Nanobody design against 7-alpha-hydroxysteroid dehydrogenase

The target is 7-alpha-hydroxysteroid dehydrogenase from Klebsiella pneumoniae.

Target sequence, possibly a single domain: MNNSAKIALVTGGSRGLGRATVEALAQRGVNVVLTYKTCLAEANEVVTRVEALGARAIALPFSAGRNRHL

Starting nanobody, with residues numbered sequentially along the chain: QVQLQESGGGLVQAGGSLRLSCAASGGTSSIIAMGWFRQAPGKEREFVAASVSVVDYTYYADSVRGRFTISRDNAKNTVYLEMNSLKPEDTAVYYCAAARWGTPSIPSADSYAFWGQGTQVTVSS

Computed backbone of the complex, before any changes:
Amino acid sequence: MNNSAKIALVTGGSRGLGRATVEALAQRGVNVVLTYKTCLAEANEVVTRVEALGARAIALPFSAGRNRHL
Amino acid sequence: QVQLQESGGGLVQAGGSLRLSCAASGGTSSIIAMGWFRQAPGKEREFVAASVSVVDYTYYADSVRGRFTISRDNAKNTVYLEMNSLKPEDTAVYYCAAARWGTPSIPSADSYAFWGQGTQVTVSS
Repeated sequence: MNNSAKIALVTGGSRGLGRATVEALAQRGVNVVLTYKTCLAEANEVVTRVEALGARAIALPFSAGRNRHL
Repeated sequence: QVQLQESGGGLVQAGGSLRLSCAASGGTSSIIAMGWFRQAPGKEREFVAASVSVVDYTYYADSVRGRFTISRDNAKNTVYLEMNSLKPEDTAVYYCAAARWGTPSIPSADSYAFWGQGTQVTVSS
């Protein structure tokens, strides 16, 4: 098993400390599921950045409560 | 080359229920999310629901939340859409779609690389 199989979930990963965490993980080859609350454009920038660093990402809208399952 | 095969469409009266299925085959290990879109005549295709396979996450369009449930059978590489309390405005062709990593947004059709042929759902009043 190599690092390309690792997946991290980063809540609030589209900005601030969350984005910094996502980018650090991507530099180490960790694939990232990140959440964002309101700004899709910021989330898309982070997904693009992770892919440029050689890892993989997906951005999920944050949703509160059990029905949102995060 | 992922292939998606939908089934379960049909005619149902308003207030009724219907269950759609979508079986994925081929390089399914590359799939990280599966979902449903729909397109009514003369309208743009719209997002319905998605299930992300790598985390426990589902997401619904506001128009169907509380009435539709998406679920997944990982052993069969199949997702289901259980549609309850159907309304005439739910009438559409329903498309299954699958996404790989690098998707910028789960509700966006642009995030999905693979698409089924569609199955018709008709809700009579």

All structures here are computer models, and every effect on binding is predicted from their interfaces rather than measured.

1. The binder change S105N, in CDR3, is neither favored nor disfavored by the calculation. Serine rests against L40, on a target helix. Asparagine keeps that contact, and its longer amide side chain adds a hydrogen bond to target Y36. The extra bond brings no evident benefit, so the starting design remains the template, the best design so far and the basis of the next variant.

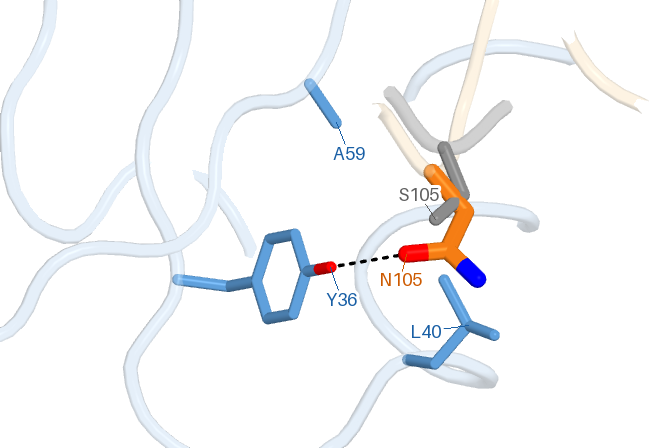
Binder change S105N near target Y36, L40 and A59, with the old side chain in gray, the new one in orange and target residues in blue. In every panel, a dashed line is a polar contact in that particular model; the text goes by what most predictions agree on, which may be fewer bonds.

2. The calculation disfavors Y57V+G102P. In the template, CDR2 residue Y57 lies against target L60 and L70 and hydrogen bonds to the backbone of P61. CDR3 residue G102 uses its backbone to bond with target E51 and A57. Valine lacks tyrosine's reach and hydroxyl, while proline restricts the backbone and has no amide hydrogen to donate. The variant cannot be placed reliably on the target, and either change could be responsible. Both are dropped.

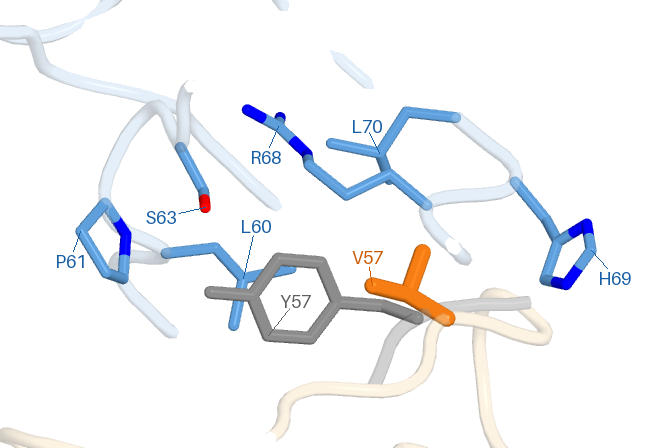
Binder change Y57V with target L60, P61, S63, R68, H69 and L70.

3. T58S, in CDR2, comes out about level with the template. Threonine only grazes target loop residues N67 and H69. With serine, the backbone at this position hydrogen bonds to N67, and binder Y57 and Y59 gain contacts with target P61 and R66, respectively. The threonine methyl group appears dispensable, but removing it offers no advantage, and T58 stays.

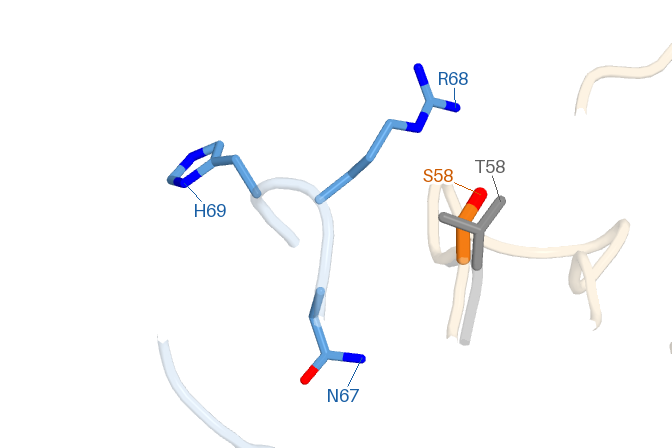
Binder change T58S beside target N67, R68 and H69.

4. Y59R+W101Y is disfavored by the calculation. Binder Y59, in CDR2, sits against target P61, while W101, in CDR3, spreads across a strand surface made of target I7, N31, V33, R56, A57 and I58. The variant replaces the first ring with a flexible, charged chain and the second with a smaller aromatic. Its binding mode is too uncertain to give new contacts. Poorer coverage of the strands is a plausible cause, although the two changes are not separated. The template is kept.

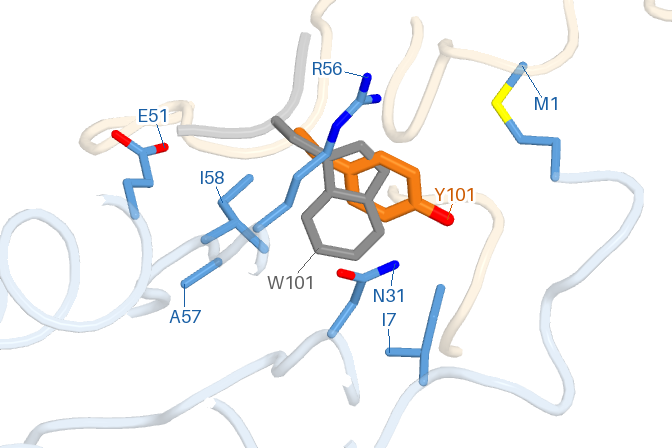
Binder change W101Y among target M1, I7, N31, E51, R56, A57 and I58.

5. Y59A+W101V is also disfavored. Alanine removes the ring that meets target P61, and valine, though hydrophobic, is much too small to span the surface that tryptophan covers. Again no dependable model of the complex emerges. This variant and the previous one are consistent with W101 acting as an anchor, but both also alter binder position 59. Neither change is retained.

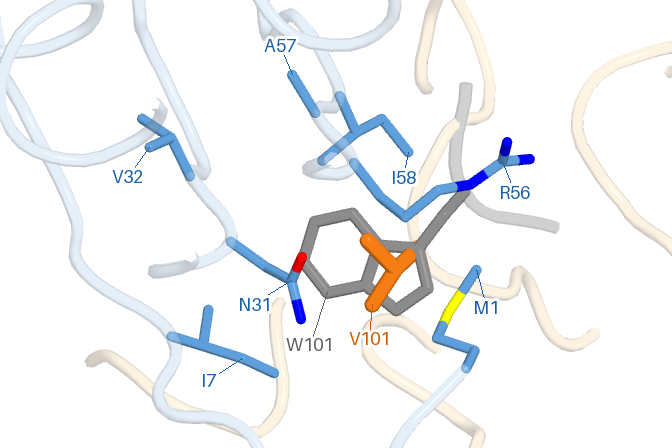
Binder change W101V with target M1, I7, N31, V32, R56, A57 and I58.

6. For V54I+P104H, the calculation shows no real preference. In CDR2, valine touches target I7, and the longer isoleucine also reaches V33. In CDR3, proline touches N44 on the target helix, and histidine extends to V47 as well. Both larger side chains are accommodated, yet together their added contacts bring no net gain, and the template is unchanged.

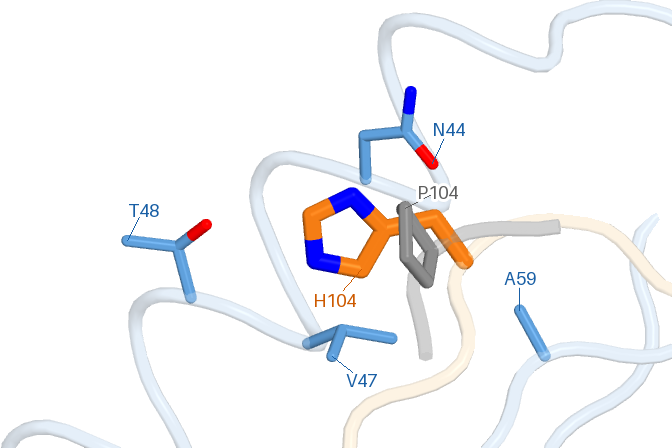
Binder change P104H near target N44, V47, T48 and A59.

7. P104T is favored by the calculation. Where proline meets only target N44, threonine nestles against N44, V47 and A59, between helix and strand, and its backbone hydrogen bonds to target Y36. Elsewhere, binder Y59 gains contact with target R66, binder D62 forms a salt bridge with that same arginine, and binder R65 bonds to the backbone of target G65. Binder I106 and P107 lose their respective contacts with target I58 and P61. Removing the proline ring may let CDR3 settle differently, with a small branched side chain fitting against the helix. This variant becomes the template.

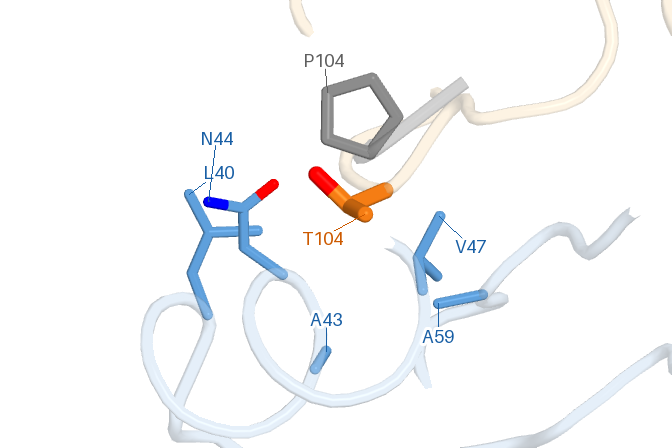
Binder change P104T with target L40, A43, N44, V47 and A59.

8. The calculation disfavors V52T, in CDR2. Both valine and threonine contact target L60, and they have nearly the same shape. Threonine, however, puts a hydroxyl in place of a methyl group, and the likely cost is holding that polar group against a leucine. The variant also separates the like charges of binder R65 and target R66, but that is not enough to compensate. V52 is kept.

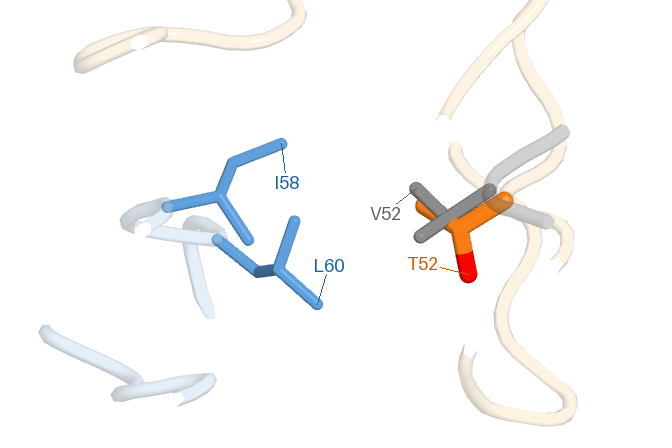
Binder change V52T next to target I58 and L60.

9. T103I, in CDR3, is disfavored relative to the template. Isoleucine preserves both interactions of threonine: contact with target I58 and a backbone-to-backbone hydrogen bond with A59. Farther away, the backbone bond from binder T58 to target N67 disappears, as does the close approach of binder R65 to target R66. The local contacts do not explain the result, though the extra bulk may disturb how the binder sits. The change is discarded.

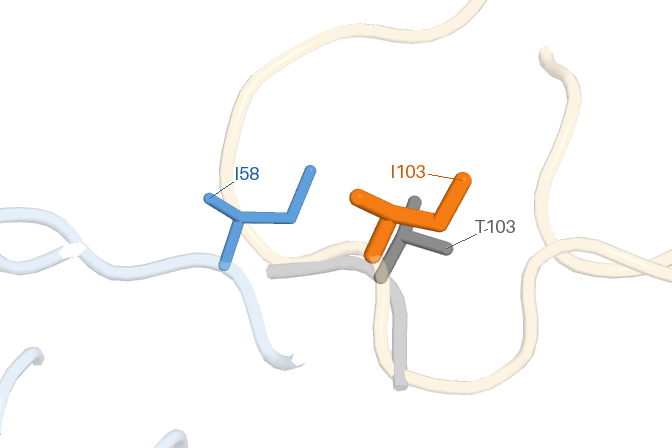
Binder change T103I beside target I58.

10. Y57F leaves the prediction essentially unchanged. Tyrosine contacts target L60, N67 and L70 and hydrogen bonds to the backbone of P61. Phenylalanine, lacking the hydroxyl, lies against target L9, T35 and L60, and the binder shifts. Binder Y59 takes over the bond to P61, and T103 reaches target N44 and V47. In exchange, binder D56, T58 and D62 lose their interactions with target H69, N67 and R66, respectively. The gains and losses seem to cancel, and the template keeps Y57.

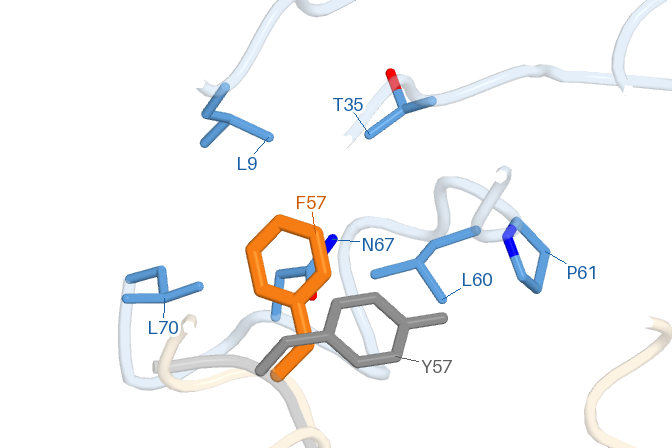
Binder change Y57F with target L9, T35, L60, P61, N67 and L70.

11. S105N, now made on the template containing T104, is favored by the calculation. Asparagine contacts target L40, as serine does, this time without a hydrogen bond to Y36. Binder R65 also ends up clear of target R66. A fuller fit against L40 or reduced charge repulsion might contribute, but the contacts offer no firm explanation. A change that was neutral in variant 1 can evidently matter once its neighbor is different. N105 joins T104 in the template.

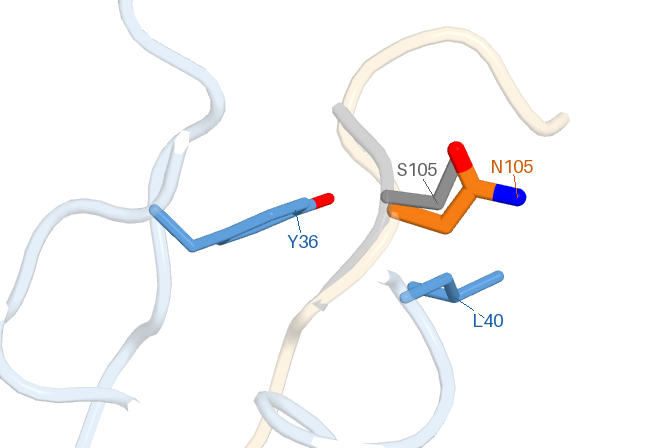
Binder change S105N near target Y36 and L40.

12. On this template, the calculation strongly disfavors Y57F. Tyrosine touches target L60, P61 and L70 and bonds to the P61 backbone, whereas phenylalanine retains only L60. Binder Y59 picks up the bond to P61, and T58 bonds to the backbone of target R66. Unlike in variant 10, the ring finds no new partners in target L9 or T35, which may be why losing the tyrosine contacts is so costly here. Y57 stays.

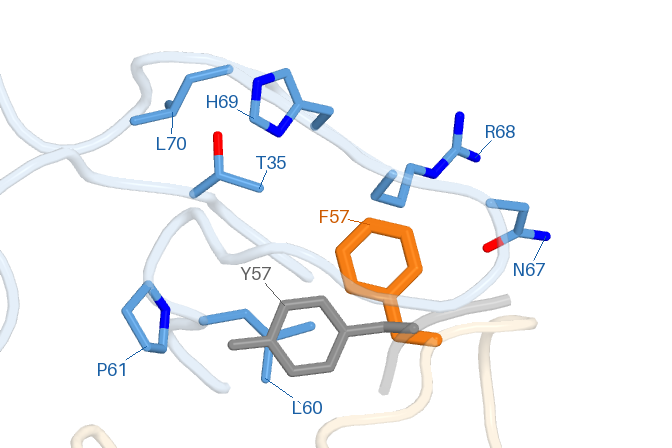
Binder change Y57F among target T35, L60, P61, N67, R68, H69 and L70.

13. T103I, repeated with N105 present, is strongly disfavored. As before, isoleucine keeps the contact with target I58 and the backbone bond to A59. The visible difference lies in CDR2, where the hydrogen bond to the target P61 backbone passes from Y57 to Y59. That exchange hardly accounts for the size of the effect, but two templates now argue against isoleucine here, and it is dropped again.

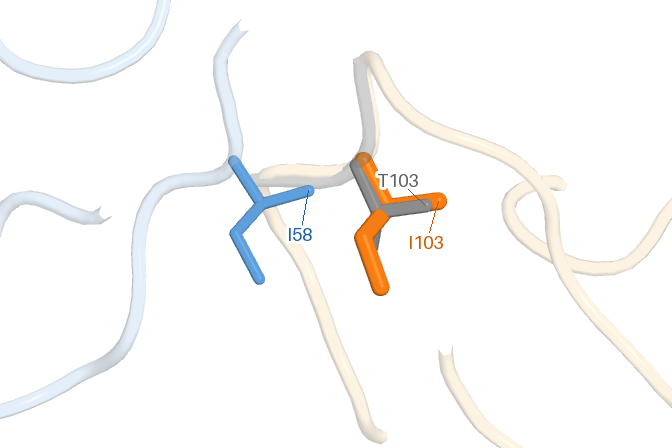
Binder change T103I with target I58.

14. The pair T104V+N105S is disfavored by the calculation. Valine keeps threonine's contacts with target N44, V47 and A59 and its backbone bond to Y36, and it also reaches L40. Having no hydroxyl, it loses the hydrogen bond that T104 makes to N44 in this template. Serine at binder position 105 only brushes target L40, while binder W101 gains contact with target V33. Since the serine undoes the favorable change of variant 11, the outcome cannot be assigned to the missing hydroxyl. The template retains T104 and N105.

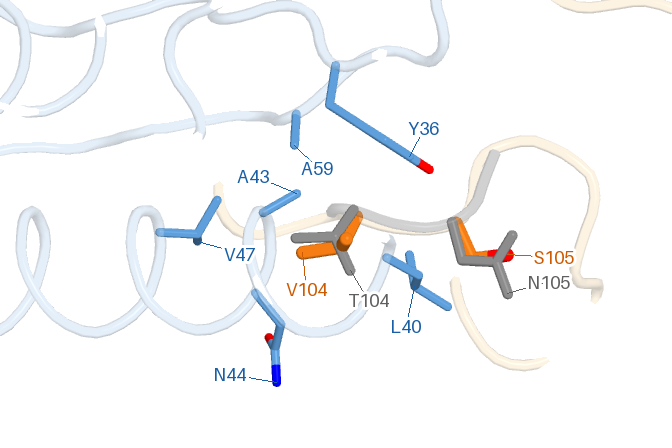
Binder changes T104V+N105S with target Y36, L40, A43, N44, V47 and A59.

15. Y59M is neither favored nor disfavored. Tyrosine contacts target P61 and R66. Methionine keeps only P61, and binder R65 moves near the like-charged target R66. A flexible nonpolar chain apparently covers the proline well enough, so an aromatic ring is not required in this arrangement. With nothing gained, Y59 remains.

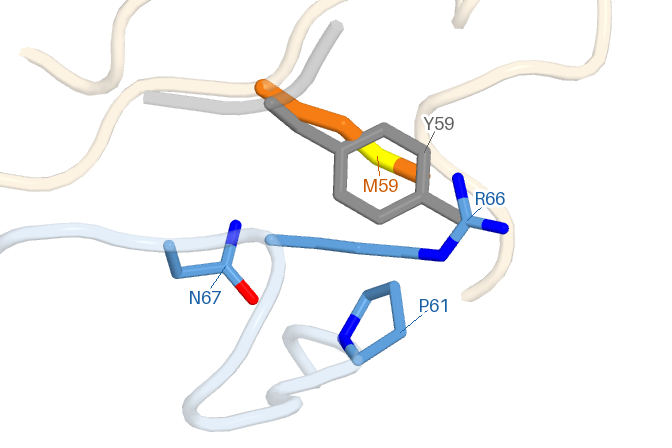
Binder change Y59M near target P61, R66 and N67.

16. The calculation favors Y57F+T103P. The binder shifts, and F57 lies against target T35 and L60, giving up tyrosine's contacts with P61 and L70. Binder Y59 now supplies the hydrogen bond to the P61 backbone. P103 trades threonine's contact with target I58 and backbone bond to A59 for contacts with N44 and V47 on the helix. Its neighbor T104 loses its earlier interactions with target Y36 and N44, and instead touches I58 and bonds to N44 through its backbone. Binder S29, in CDR1, gains a backbone bond to target R56, and W101 gains contact with target V33. Y57F alone was strongly disfavored on this same template, so proline may stabilize a placement that suits phenylalanine. T103P is not tested alone, and the pair enters the template together.

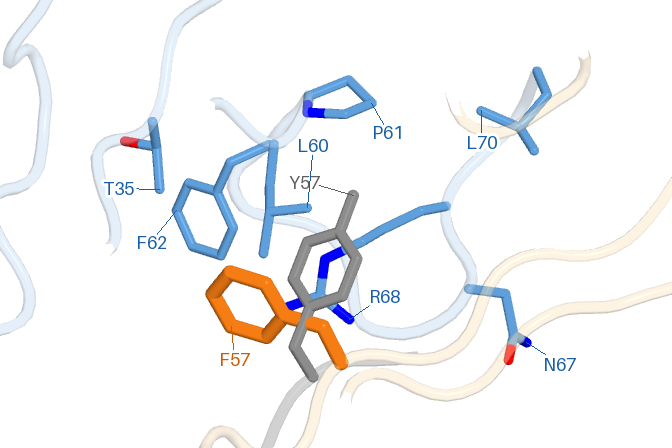
Binder change Y57F with target T35, L60, P61, F62, N67, R68 and L70.

17. F57D is disfavored by the calculation. Phenylalanine covers target T35 and L60, while aspartate leaves both and touches loop residue R68. Binder Y59 also loses its hydrogen bond to the target P61 backbone. A short, charged side chain probably cannot replace a ring on this largely nonpolar patch, even with an arginine nearby. F57 is retained.

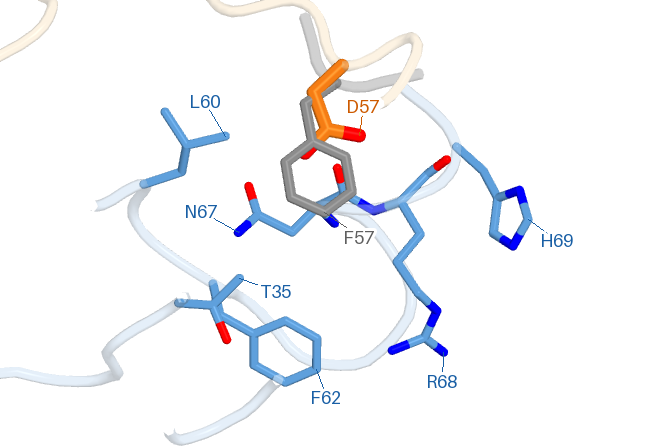
Binder change F57D with target T35, L60, F62, N67, R68 and H69.

The best design overall is variant 16, carrying Y57F+T103P+P104T+S105N. The calculation strongly favors it over the starting nanobody, and its interface is modeled with confidence.

Final sequence: QVQLQESGGGLVQAGGSLRLSCAASGGTSSIIAMGWFRQAPGKEREFVAASVSVVDFTYYADSVRGRFTISRDNAKNTVYLEMNSLKPEDTAVYYCAAARWGPTNIPSADSYAFWGQGTQVTVSS

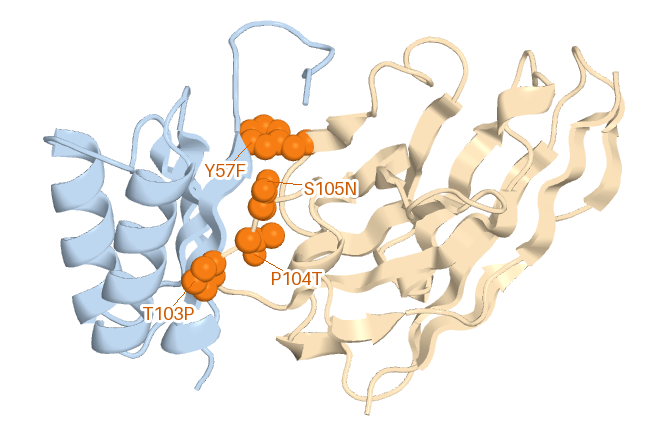
The whole final complex, with the target in pale blue, the binder in pale orange and side chains that differ from the start as orange spheres.

For this target, the predictions favor nonpolar coverage of the strands, supported by hydrogen bonds involving the backbone. Binder W101 spans the surface around target I7, V33 and I58, helped by I32, V54 and V55, while binder G102 pairs with the backbone of target A57. Tryptophan and glycine are the cautious choices at 101 and 102, although their replacements were tested only alongside other changes.

Target L60 is covered by binder V52, F57 and I106. The predictions prefer a nonpolar side chain at 52 and an aromatic ring at 57: tyrosine when 103 is threonine, or phenylalanine together with proline at 103. Binder Y59 then bonds to the target P61 backbone and, with framework F47 and CDR3 P107, covers target L70. Along the target helix bearing L40, N44 and V47, the favored binder combination is the compact P103 followed by the small polar residues T104 and N105.

The predictions argue against threonine at binder position 52, aspartate at 57 and isoleucine at 103. They also advise against treating an added contact as a gain in itself, or assuming that a change at 57 or 105 will behave the same way once CDR3 has been altered.